Changing a minibinder against ZraR

The target is the bacterial transcriptional regulatory protein ZraR.

Target sequence: MGTARILVVDDERDYNETIVKRLARRGFLPQSAFSGQQALEALGRDPFDVVLLDILMPGMDGIETLREIKKRFPGPEVILLTGHASVESGVQGMSIGANAYLLKPVDFEELLAAIDQAHERKLLGADTR

Starting binder sequence: NREREERLKEKLELVKEGMGLSDKEFEEFYEEYKEYVKENGIDEDDEEALDEALLKIIVKYYRKKREAQ

A model of the two together, with the target as the first chain:
């Protein structure tokens, strides 16, 4: 199994960098983006397998970022994270094509499991084309 | 209370419409939601926990739909 390349999209710098460090220690290849715009720029420059995307960001919100990702960069699987869950954003995100929807603070083992499932799905989707 | 019940009805309507569920699929969704709440001892006055329960079932149903295709 190849090493998953992960883009962590969250405007809270301390949280973002903590997740990146923990994922790197587990052998993944994480990179930070601190806004939806930075995320789209990173996706345009480098390939990623999984995107962890915070829904509530200033400026371009996470649902709109998800929509742009699926339109412009359909390869990676997107896992939504949020500190403030709502049924509306959950339905919106899943209907646009998110792989999962997780509530912060997320149990790290739960996050790892979600990443692994998303990465496996991404690989299977590429093969079946 | 009555306001909380109305908010739940709104959320369930949003689920049915937003997910494109048939009446039968929605009945199955709602039964699974109720079972989850009961099995996990979720307080019916804890709106945040109920929303989290709804979200768990929403994710489960979307994953099933993607697998069925």
């Amino acid at each position: 199994m190849g090493t998953a390349r992960i883009l962590v999209v969250d405007d809270e710098r301390d949280y973002n960098e903590t997740i990146v460090k923990r994922l790197a220690r587990r052998g993944f290849l994480p990179q930070s983006a601190f806004s939806g715009q930075q995320a789209l720029e990173a996706l345009g420059r480098d390939p990623f397998d999984v995107v962890l995307l915070d829904i509530l960001m200033p400026g371009m919100d996470g649902i709109e970022t998800l929509r742009e990702i699926k339109k412009r960069f359909p390869g990676p699987e997107v896992i939504l994270l949020t500190g403030h869950a709502s049924v509306e954003s959950g339905v919106q995100g899943m209907s646009i094509g998110a792989n999962a929807y997780l509530l912060k603070p997320v149990d790290f083992e739960e996050l790892l499991a979600a990443i692994d499932q998303a990465h496996e799905r991404k690989l299977l989707g590429a093969d079946t084309r | 209370n009555r306001e909380r019940e109305e908010r739940l009805k709104e959320k369930l309507e949003l689920v049915k419409e937003g997910m494109g569920l048939s009446d039968k699929e929605f009945e199955e969704f709602y039964e699974e939601y109720k079972e989850y709440v009961k099995e996990n001892g979720i307080d019916e006055d804890d709106e945040e926990a109920l929303d989290e329960a709804l979200l768990k079932i929403i994710v489960k149903y979307y994953r099933k739909k993607r697998e069925a295709q």

All structures and binding effects here come from computation, and none has been measured.

Our first candidate makes two changes in the binder, R63Y and E67L, both in helix 3. Arg63 hydrogen-bonds to the target's Asn99, including its backbone, and to Gln117, while Glu67 only grazes target Arg121. The pair is predicted to weaken binding. Tyr63 hardly reaches Asn99, Leu67 has no lasting contact, and binder Lys56 loses its salt bridge to target Glu110. The lost polar contacts are a likely cause, and the starting design remains our baseline.

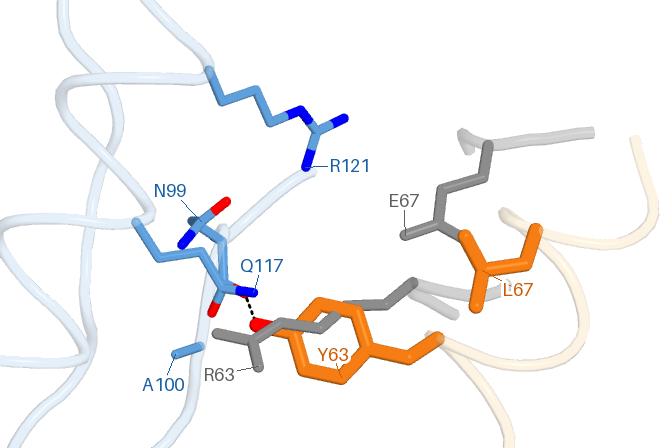
R63Y and E67L near target Asn99, Gln117 and Arg121, with old side chains gray, new ones orange and target residues blue. The close-ups each come from a single predicted structure, whose polar contacts are dashed; the description keeps to bonds found in a majority of the models.

Next come L14I and E52R. Leu14, in helix 1, rests against target Glu88 and Val91, and Glu52, in helix 3, against target Leu103. This candidate ranks higher and becomes the baseline. Ile14 touches the target only lightly, Arg52 still meets Leu103, and binder Ile58 now settles onto Val91. The helices may seat better, or the charge reversal may help; we cannot separate the two changes.

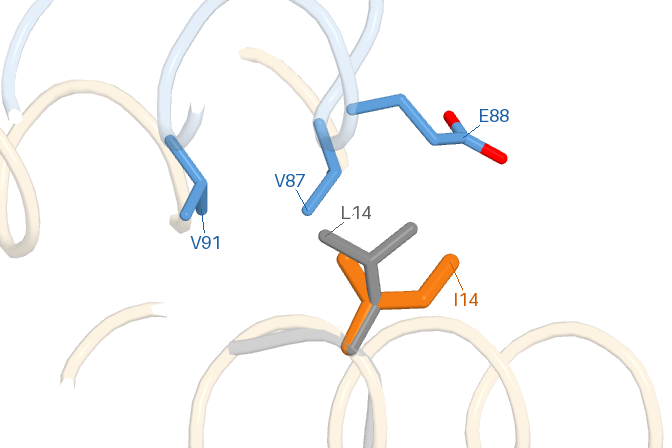
L14I beside target Val87, Glu88 and Val91.

M19F replaces a helix 1 methionine that lies against target Val91. The predicted effect is negative. Phe19 just brushes target Val91 and Ser95, although binder Ile14 gains contact with Val91 and binder Tyr62 bonds to the backbone of target Met94. A rigid ring probably fits here less well than a flexible chain.

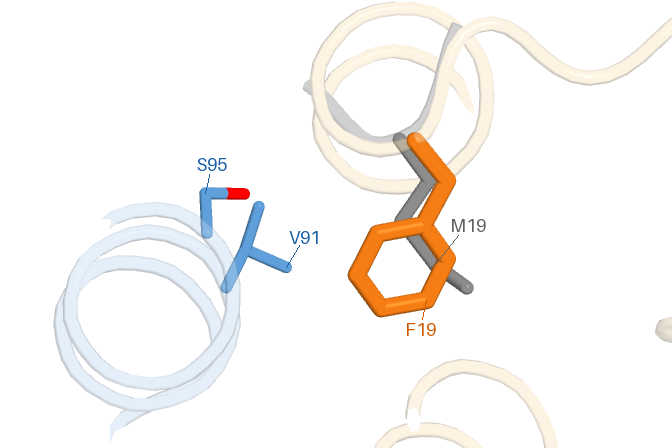
M19F beside target Val91 and Ser95.

E5R reverses a charge in helix 1, where Glu5 has no regular partner on the target. Predicted binding is essentially unchanged, so we keep Glu5. Arg5 finds no partner either, which presumably explains the indifference.

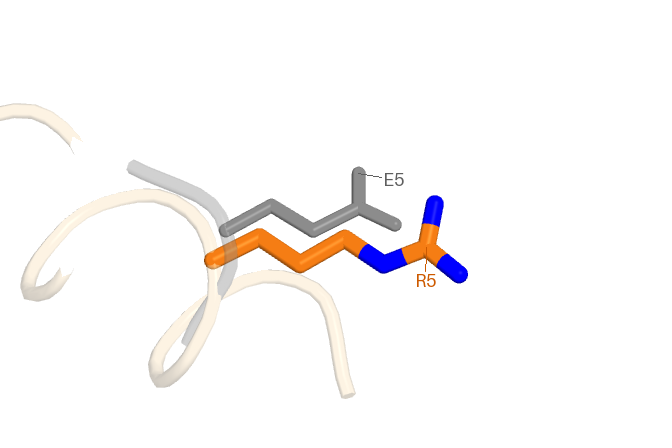
E5R, with no target residue near enough to show.

Now take Y62D, in helix 3, where the tyrosine lies across target Met94 and Ser95. The candidate ranks far lower. Asp62 keeps only Met94, binder Leu55 leaves target Ser86, and binder Arg66 loses its salt bridge to target Glu77. A short, charged side chain seems a poor substitute for a broad ring covering methionine.

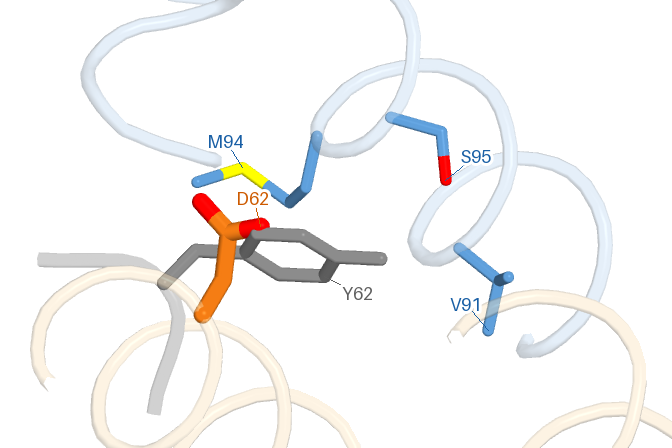
Y62D with target Val91, Met94 and Ser95.

L55M changes a helix 3 leucine that sits against target Ser86 and Tyr101. It is predicted to weaken binding. Met55 holds on to Tyr101 but trades Ser86 for target Gly90. Both side chains are hydrophobic, so shape may be the issue, with this spot preferring something compact and branched.

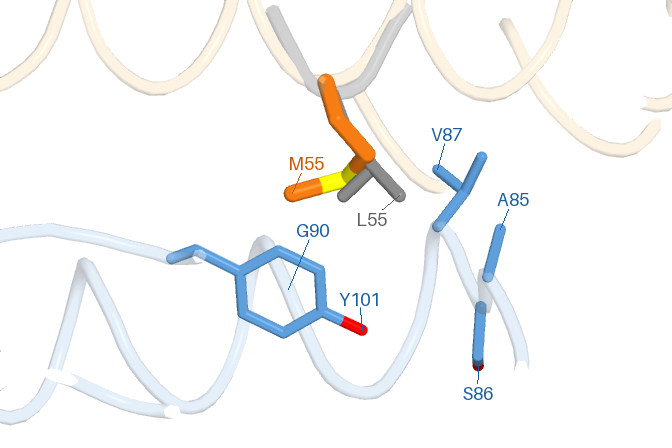
L55M among target Ser86, Gly90 and Tyr101.

We then combine Y62W and R63N. In the baseline, Tyr62 covers target Met94 and Ser95, and Arg63 bonds to target Gln117 and the Asn99 backbone. The predicted effect is strongly negative. Trp62 keeps both contacts and even bonds to the Met94 backbone, but Asn63 loses the hydrogen bonds, and binder Ile58 and Val59 come away from target Val91 and Met94, respectively. Asparagine may be too short, or tryptophan bulky enough to lift its neighbours.

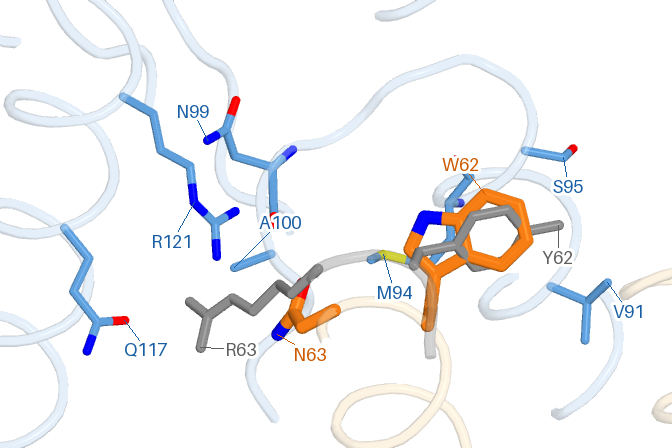
Y62W and R63N facing target Met94, Ser95, Asn99 and Gln117.

Consider I14K with R66A. Ile14 skims target Val87, Glu88 and Val91. Arg66, in helix 3, pairs with target Glu77 and leans on the like-charged target Arg121. This candidate ranks lower. Lys14 makes no sustained contact, and Ala66 scarcely reaches Arg121. Any relief from charge repulsion apparently fails to offset the contacts given up at the two sites.

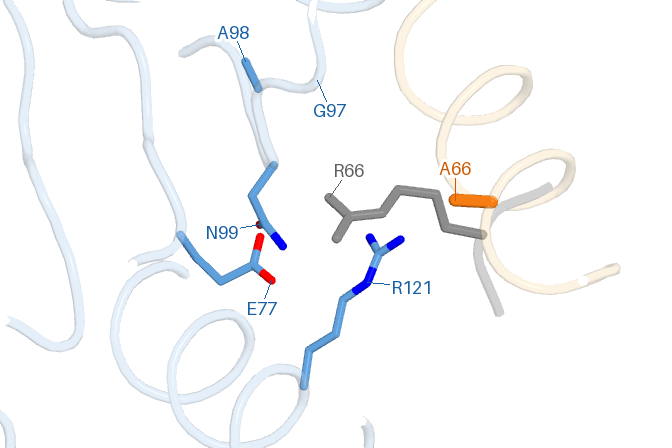
R66A near target Glu77 and Arg121.

R63Q comes on its own, replacing the arginine that bonds to target Gln117 and the Asn99 backbone. It is predicted to strengthen binding, and we carry it into the baseline. Gln63 keeps the backbone bond and drops the one to Gln117, so contacts alone do not explain the gain. Perhaps glutamine preserves the useful bond while removing positive charge from the neighbourhood of target Arg121.

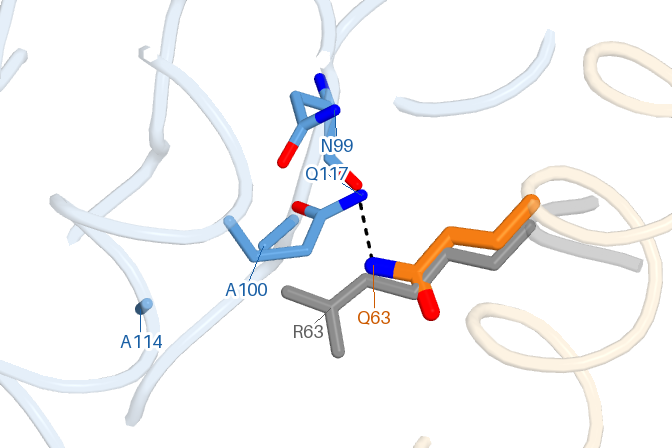
R63Q facing target Asn99 and Gln117.

Y62N and Q63L change the ring on target Met94 and Ser95 together with the amide bonded to target Asn99. The result ranks far below the baseline. Asn62 touches only Met94, and Leu63, whose side chain cannot hydrogen-bond, rests on target Gln117. Some contacts appear elsewhere, but binder Met19 and Ile58 both leave target Val91. Losing the ring and losing the backbone bond could each contribute.

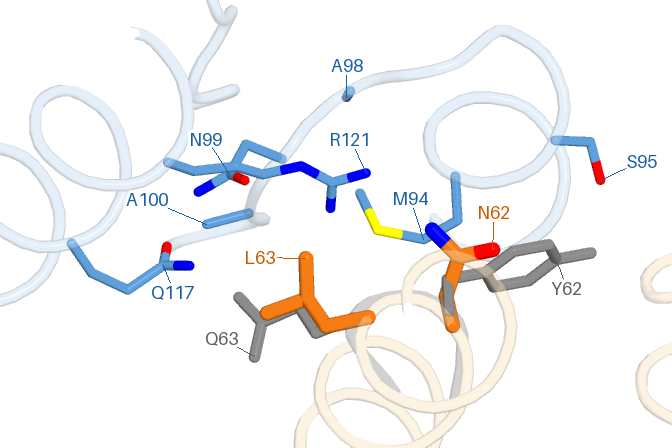
Y62N and Q63L with target Met94, Ser95, Asn99 and Gln117.

L54F and L55K alter adjacent leucines in helix 3. Leu54 contacts target Val87, and Leu55 contacts target Ala85, Ser86 and Tyr101. Together the changes are predicted to weaken binding greatly. The binder can no longer be placed reliably, so we have no new contacts to read. Burying a lysine's charge is a plausible cause, though the larger Phe54 may add to it.

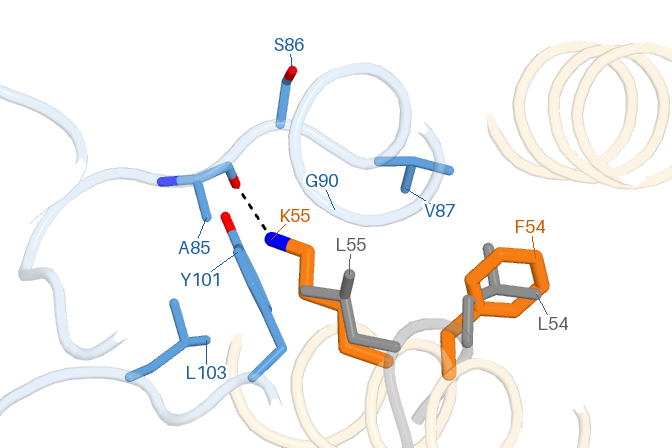
L54F and L55K near target Ala85, Ser86, Val87 and Tyr101.

L21Q takes us to a binder loop, where Leu21 has no persistent contact with the target. The candidate ranks far lower. Gln21 has no such contact either, so the interface offers no explanation. One possibility is that leucine helps hold the binder's own helices together.

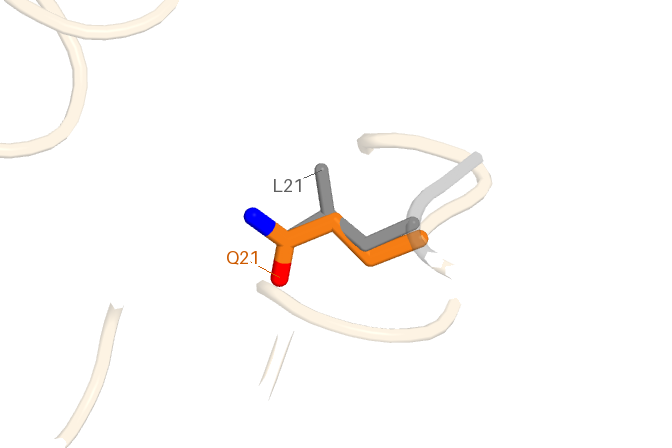
L21Q, with no target residue within drawing distance.

Next we pair V15W with Y62T. Val15, in helix 1, lightly touches target Val87 and Val91, while Tyr62 spans target Met94 and Ser95. The predicted effect is large and negative. Trp15 presses on Val91, but binder Met19 and Ile58 lose it, and Thr62 keeps only Met94. Despite added contacts from binder Leu55 and Val59, crowding by tryptophan, the missing ring at 62, or both seem to dominate.

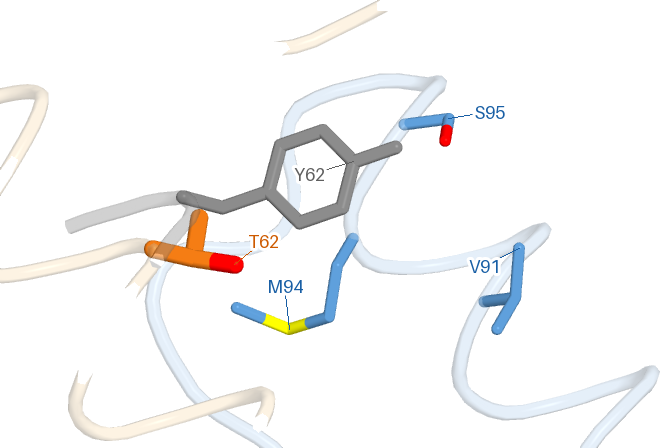
Y62T beside target Val91, Met94 and Ser95.

L55I and R66Y arrive together. Leu55 sits on target Ala85, Ser86 and Tyr101, and Arg66 bridges to target Glu77 while lying close to target Arg121. This candidate ranks higher, and both changes join the baseline. Ile55 adds target Val87 to the leucine's contacts. Tyr66 hydrogen-bonds to the backbone of target Met94 and Ser95, lies against target Gly97, and bonds through its own backbone to Arg121. Fuller packing, new hydrogen bonds and less repulsion probably outweigh the lost salt bridge, though neither change is isolated.

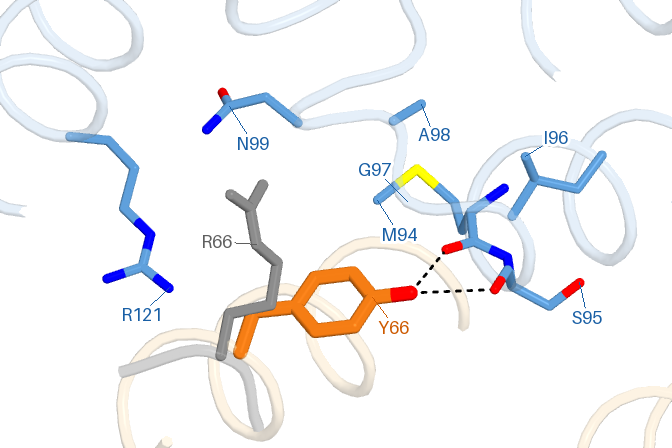
R66Y among target Met94, Ser95, Gly97 and Arg121.

With L54F and Y66S, we change the leucine on target Val87 and the tyrosine bonded to the target backbone at Met94 and Ser95. Binding is predicted to weaken. Phe54 still meets Val87, as binder Ile14 now does, but Ser66 has no dependable contact. Serine's short reach is the more visible explanation, although a cost from Phe54 remains possible.

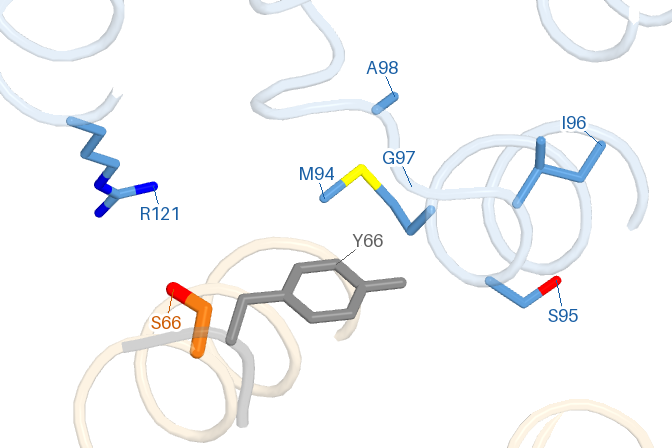
Y66S near target Met94, Ser95, Gly97 and Arg121.

Now M19F is combined with I55L. Met19 touches target Val91, and Ile55 touches target Ala85, Ser86, Val87 and Tyr101. The candidate ranks far lower. Phe19 again makes only glancing contact, Leu55 exchanges Val87 for target Leu103, and binder Tyr66 loses its bonds to the target backbone, even as binder Val59 and Tyr62 gain contacts. M19F alone costs less on an earlier baseline, which hints that isoleucine matters at 55 without proving it.

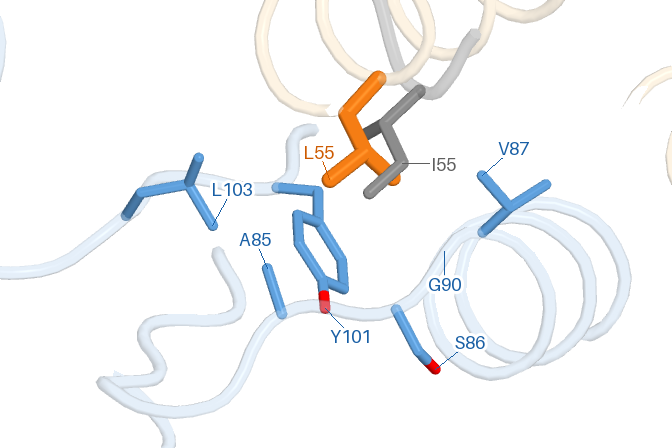
I55L among target Ala85, Ser86, Val87, Tyr101 and Leu103.

The best design overall therefore carries L14I, E52R, L55I, R63Q and R66Y. It ranks far higher than the start, and its interface is predicted with confidence.

Final binder sequence: NREREERLKEKLEIVKEGMGLSDKEFEEFYEEYKEYVKENGIDEDDEEALDRALIKIIVKYYQKKYEAQ

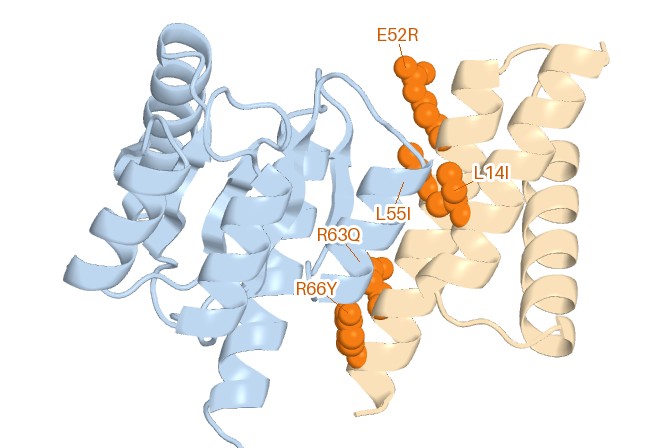
The final complex, with the target pale blue, the binder pale orange and side chains that differ from the start as orange spheres.

So what does ZraR want from a binder? The predictions favor a hydrophobic face laid over target Val87, Val91, Met94 and Tyr101. Binder helix 3 supplies most of it through Leu54, Ile55, Ile58 and Val59, with a compact, branched side chain preferred at 55. From helix 1, flexible Met19 covers target Val91. Binder Lys11, Ile14, Asp51 and Arg52 add contacts around target Val87, Glu88 and Leu103.

Further along helix 3, the predictions favor neutral side chains with reach: tyrosine at 62 over target Met94 and Ser95, glutamine at 63 bonding to the target's Asn99 backbone, and tyrosine at 66 bonding to the backbone of Met94 and Ser95. They also favor keeping binder Leu21, although it lies outside the interface.

The clearest things to avoid in the binder are phenylalanine at 19, glutamine at 21, methionine at 55 and aspartate at 62, each predicted to weaken binding on its own. With less certainty, because the changes come in pairs, the predictions also argue against other replacements for Tyr62, lysine at 55, small side chains at 66, and residues at 63 that give up the backbone hydrogen bond.